Engineer: The target is the Transposase Tn5 dimerisation domain-containing protein from a Bacteriovoracaceae bacterium.

Target sequence: MIWPTKKYLHGLTSIYLKHFQRRVVMIYLFSVIAWRIYYVKHLAEAAPDEDSSLSFSEEESLVLKIENKISDDQRITIREALRFVAKMGGFNGRKSDGEPGTVSIWRGLIKLEAKVEMFRYLKEKYQF

Starting binder: MASTSEESKKKKKEKERKKRIKEIIKKQLELLRAWFKMAVEQLLKGGDPDDPEVLLVLILLVEEFERQKREIQRLLKAMEP

Predicted starting complex, target first:
């Protein structure tokens, strides 16, 4: 699943600056965020051991692997990927902590998107 | 003979796994449609479609729905033999 591109993020930023407290913009933002969290959590529950490509883009998976010192040629599962995202959002990830909650996933997805945007910028600028 | 029987069992298990995953992804498409319907309903409860800002948000919701739909359909196509 591909999360909103840079173009959509620029559009959302413009809406934020002009109409941040408007109810309709908040409905849109919460709806999109809720869908993304729901989508990744549902796949992690239904197919936790499948390849992360079912729920994350190639670029998202690459960033998660880099952050966790995992070789690009190594496969990560949906459950592992979701826990990595949640760790970026404050989830401790200890065995006794169980599965990550909505807040840590939400915060992690925001940070992941920022890192993916930086990766795309560097890739484009330096042509790798 | 025993080697051939083991290969047949492995192929059947893998085919059943792929079928199950395909059904899970098809369910996601149904859930996406339900999400879109609910998001549009909430937007129109909160605003008048004659308001340019409500119309802009509706357009953004349609674009997001179509983008997510194309991605799920791409995953379904990748699951075909």

Analyst: Every structure here, and every gain, loss or neutral effect, is a computational estimate rather than a measurement.

Engineer: Do the binder edits L31D and L32I together reduce its hold on the target?

Analyst: Yes, the predicted hold weakens, and no reliable pose emerges. In the binder's first helix, L31 lies against target W35 and Y38, and L32 against target W35. Aspartate probably suits those aromatic rings poorly, though either edit could be responsible. The starting binder remains the current lead.

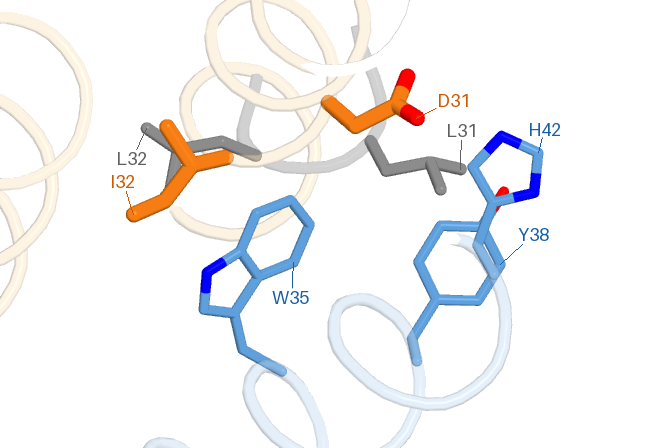
L31D and L32I near target W35, Y38 and H42, with old side chains gray, new ones orange and target residues blue. Here and below, any dashes link polar atoms that lie close in one sampled model; some don't hold up in repeat predictions, and the text doesn't count them.

Engineer: Does the L60K design bind more tightly or more loosely than the current lead?

Analyst: More loosely, by prediction. L60, in the binder's second helix, rests on target Y28. Lysine leaves the pose uncertain, perhaps because it puts a charge into a hydrophobic contact.

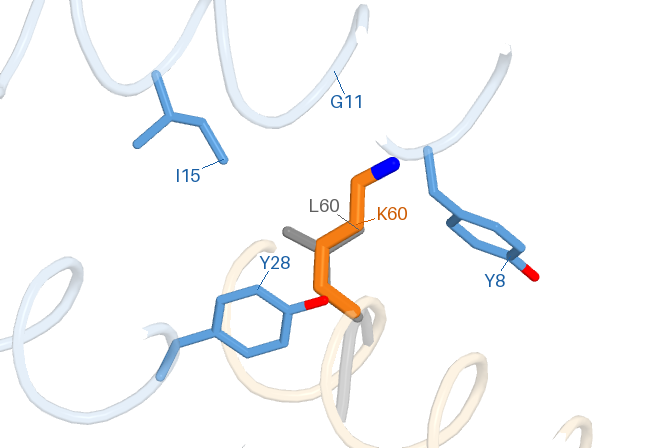
L60K, overlaid on the earlier pose, near target Y8 and Y28.

Engineer: Is the effect of G46E with E53N on affinity positive, negative or null?

Analyst: Positive in the model, so this becomes the current lead. Neither original residue makes a steady contact. Now binder E46, in the first helix, meets target I27, while N53, in the second, grazes target Q21 and V24. The pose also shifts, so neither edit can take sole credit.

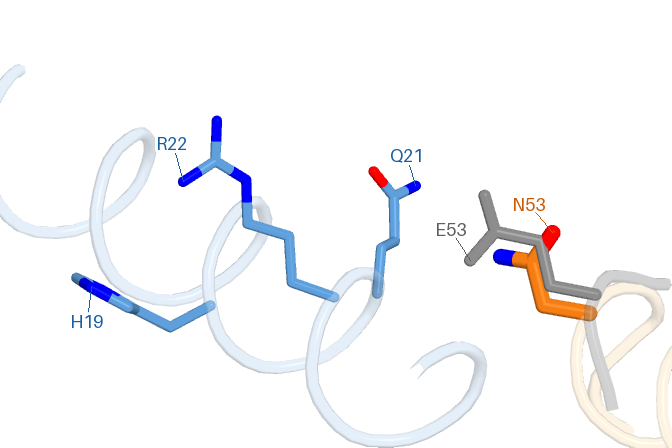
E53N near target H19, Q21 and R22.

Engineer: Does adding G47E and I72F loosen the hold?

Analyst: Yes, the predicted hold falls sharply, with no dependable pose. In the current lead, loop residue G47 only brushes target F20, and second-helix I72 brushes target W35. Losing glycine's flexibility or adding a bulky ring could each disturb the fit.

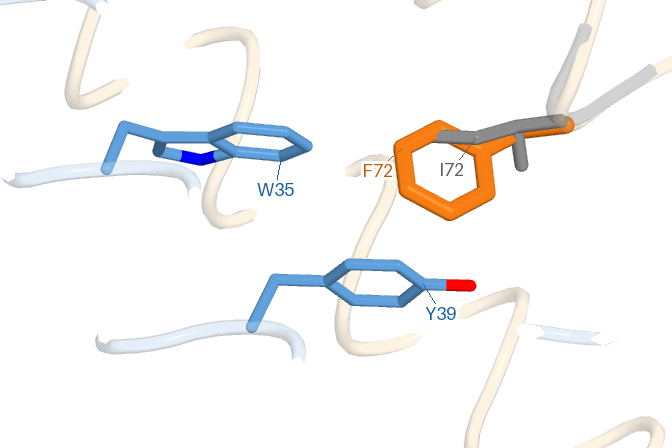
I72F near target W35 and Y39.

Engineer: Is binding tighter or looser with E46D?

Analyst: Far looser, the prediction says, and the binder's placement is unclear. Aspartate keeps the charge but is one carbon shorter, so it may reach target I27 poorly. That is only a partial explanation, since the starting glycine manages without that contact.

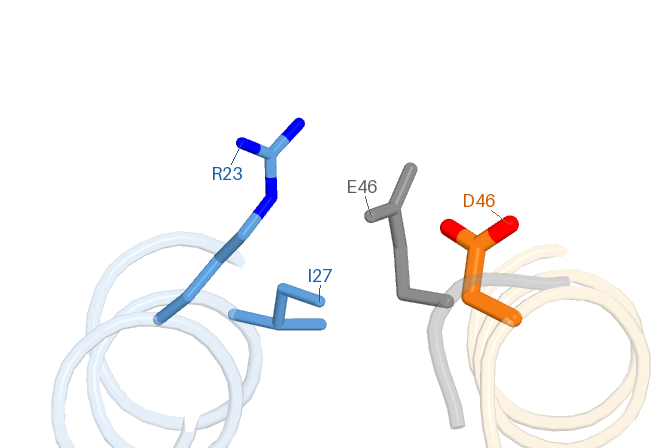
E46D, overlaid on the earlier pose, near target R23 and I27.

Engineer: Is the effect of Q28N positive, negative or null?

Analyst: Strongly negative for predicted affinity. Binder Q28, in the first helix, lies against target Y39 and H42 and hydrogen-bonds to the histidine. Asparagine gives no trustworthy pose, possibly because it offers those rings less nonpolar surface while remaining polar.

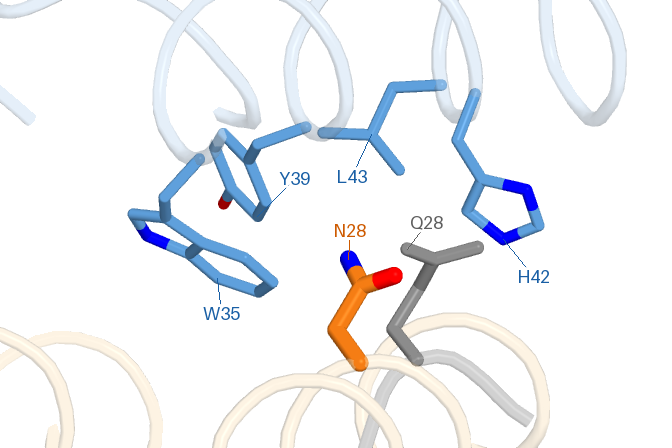
Q28N near target Y39, H42 and L43.

Engineer: Does I21Y weaken the hold?

Analyst: Yes, the modelled hold is much weaker. Binder I21, in the first helix, sits against target E50. Tyrosine may be too large there, but without a credible pose that remains an inference.

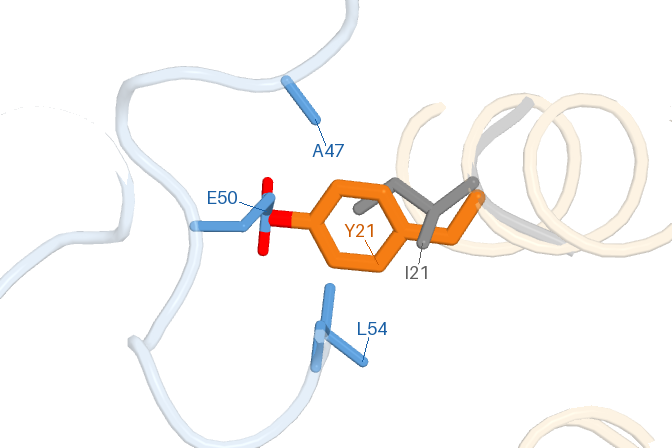
I21Y, overlaid on the earlier pose, near target A47, E50 and L54.

Engineer: Does E46D paired with E64I bind more tightly or more loosely?

Analyst: Much more loosely in the prediction, with the pose unresolved. Binder E46 normally touches target I27, and second-helix E64 touches target V32. E46D is already damaging alone, so we learn only that E64I does not rescue it.

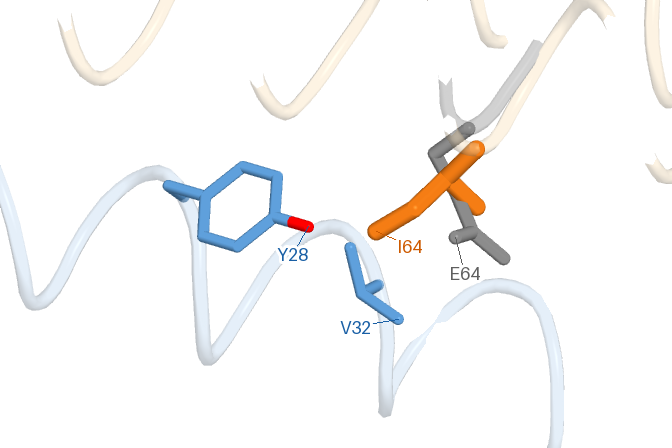
E64I, overlaid on the earlier pose, near target Y28 and V32.

Engineer: What is the effect of L31F with L32M on affinity?

Analyst: Negative, as computed. Both replacements keep the leucines' aromatic partners, and binder W35 and F36 gain contacts with target A34 and W35 respectively. However, hydrogen bonds disappear from binder Q28 to target H42 and from binder Q68 to target W35. The new shapes may nudge their neighbours out of alignment.

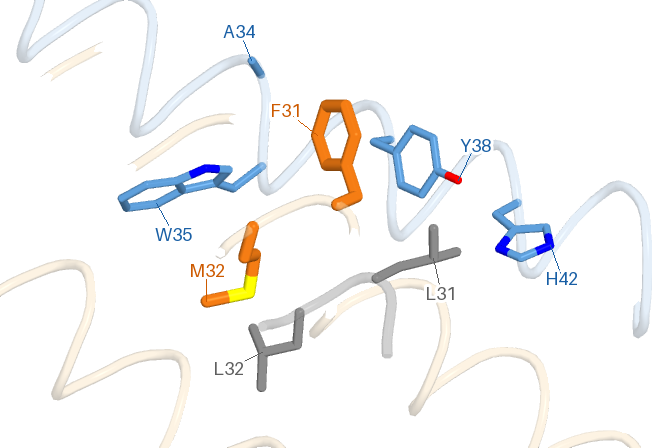
L31F and L32M near target W35, Y38 and H42.

Engineer: Does L75H reduce the hold?

Analyst: Yes, the predicted hold is reduced. Binder L75, late in the second helix, leans on target L54. Histidine keeps that contact and adds hydrogen bonds to target Y39 and the backbone of S53 and L54. These may not repay the cost of taking a polar ring out of water.

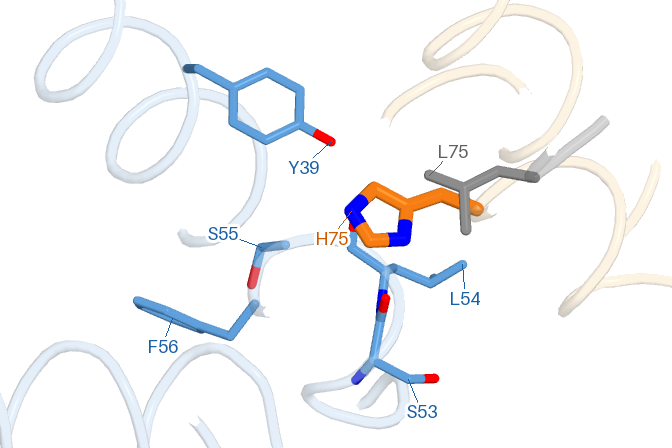
L75H near target Y39, S53 and L54.

Engineer: Is the design with I25L and E71K tighter or looser?

Analyst: Tighter by prediction, making it the current lead. In the first helix, I25 touches target L43, whereas L25 just skims target Y39. Position 71, in the second helix, has no steady contact before or after. Elsewhere, binder R17 gains packing against target E50, and I21 against target L54. The benefit may be indirect, and cannot be assigned to either edit.

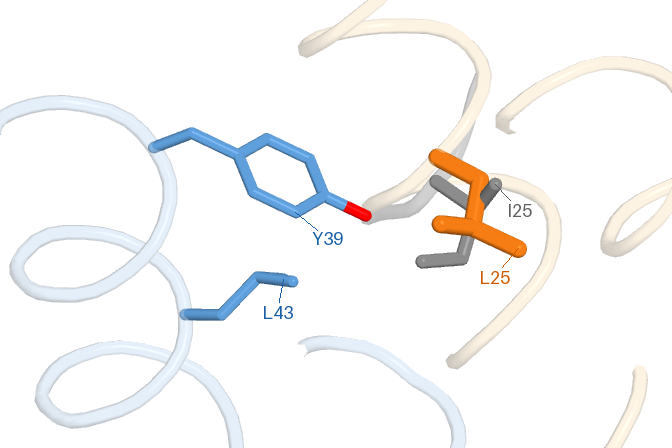
I25L near target Y39 and L43.

Engineer: Is L32Y positive, negative or null?

Analyst: Strongly negative for computed affinity. Tyrosine still meets target W35, but binder Q68 loses its contact with that residue. Binder W35 gains target A34, and binder L43 gains target I27. Crowding around the target's tryptophan is plausible, though the contacts hardly explain so large a drop.

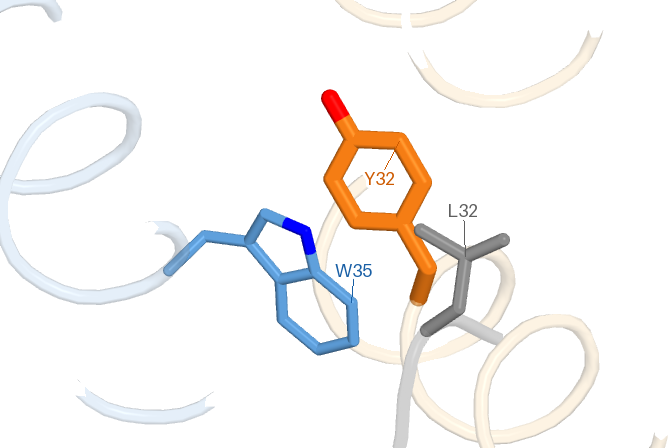
L32Y beside target W35.

Engineer: Does Q28L loosen the hold?

Analyst: No, the predicted hold becomes firmer, and this design is now the current lead. Leucine gives up the hydrogen bond to target H42, stays against Y39 and H42, and also reaches target L43. Binder K71 now meets target Y39 too. Taken with the asparagine result, this suggests the site values hydrophobic packing over polar bonding.

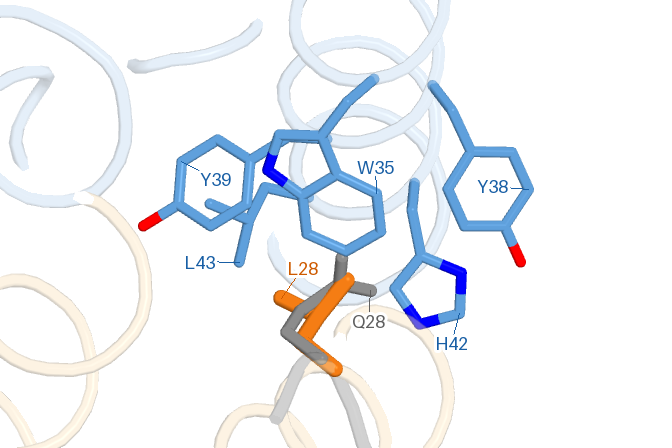
Q28L, with the old binder overlaid on the new pose, near target Y39, H42 and L43.

Engineer: Do K71I and I72Q make binding tighter or looser?

Analyst: Far looser in the model, with no convincing pose. Binder K71 and I72 both lie against target Y39, with the lysine near the like-charged target R36. Removing that repulsion might help, but making position 72 polar may cost more. The pair does not separate those effects.

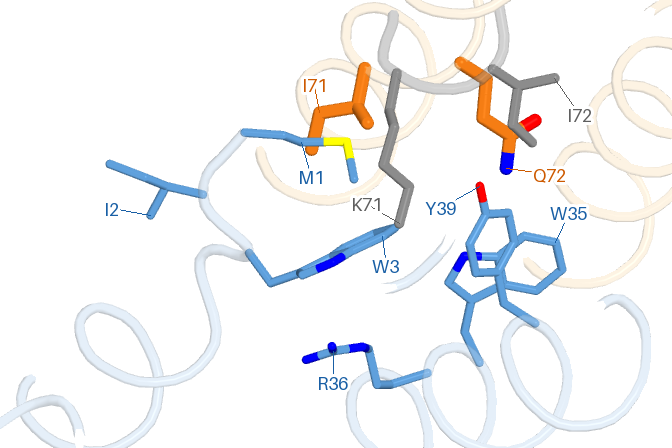
K71I and I72Q near target W35, R36 and Y39.

Engineer: Is the effect of L31V with L75F positive, negative or null?

Analyst: Essentially null for predicted affinity, so the current lead stays. Valine keeps target W35 and Y38, while phenylalanine keeps L54 and adds S53. Binder Q68 gains a hydrogen bond to target W35, but I21 loses target L54. These hydrophobic swaps may each be tolerated, or may offset each other.

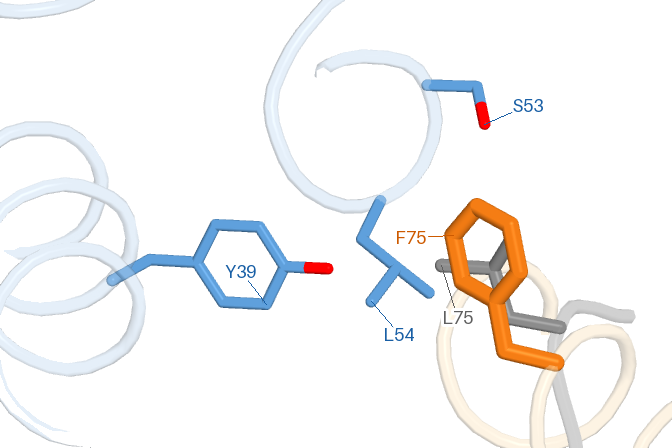
L75F near target Y39, S53 and L54.

Engineer: Does A78E reduce the hold?

Analyst: No, the predicted hold is about the same, and the edit is not kept. Neither alanine nor glutamate, near the end of the second helix, touches the target steadily, which probably explains the indifference.

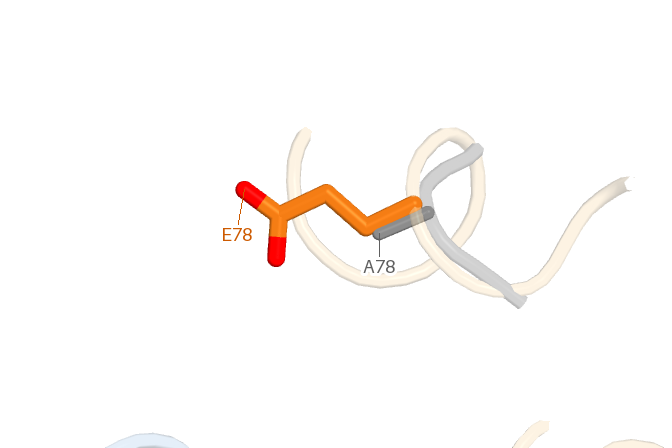
A78E, with no target residue close enough to be drawn.

Engineer: Which design is best overall?

Analyst: The one carrying I25L, Q28L, G46E, E53N and E71K. It has a confidently modelled interface and is predicted to bind far better than the starting binder.

Final binder: MASTSEESKKKKKEKERKKRIKEILKKLLELLRAWFKMAVEQLLKEGDPDDPNVLLVLILLVEEFERQKRKIQRLLKAMEP

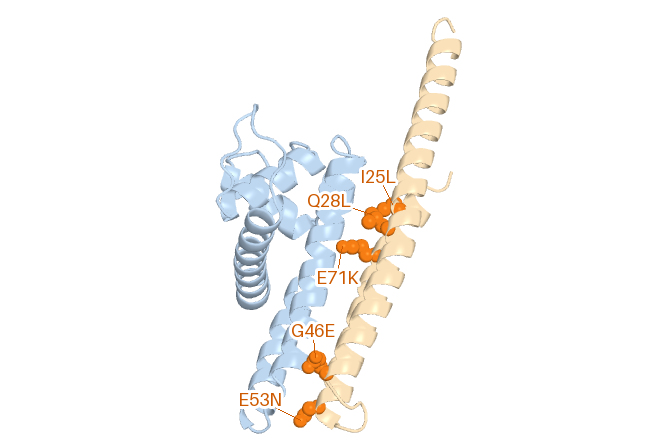
The final complex, with the target pale blue, the binder pale orange and side chains that differ from the start as orange spheres.

Engineer: What does this target want from a binder?

Analyst: The predictions favor hydrophobic side chains along its aromatic helical face. Binder leucines at 28, 31 and 32 cover target W35, Y38, Y39, H42 and L43, while binder W35 hydrogen-bonds to the backbone of target S31. On the second helix, V57, L60 and L61 cover target Y28, I72 meets Y39, and L75 meets L54.

Complementary charges flank this core. In the final model, binder R17 forms a salt bridge with target E50, and binder E46 with target R23. E46 and N53 are favored as a pair, as are L25 and K71.

The predictions argue against tyrosine at binder positions 21 or 32, asparagine at 28, aspartate at 46, lysine at 60 and histidine at 75. Paired edits also cast doubt on changing G47 or I72. Overall, they favor well-fitting hydrophobic packing over simply adding bulk or hydrogen bonds.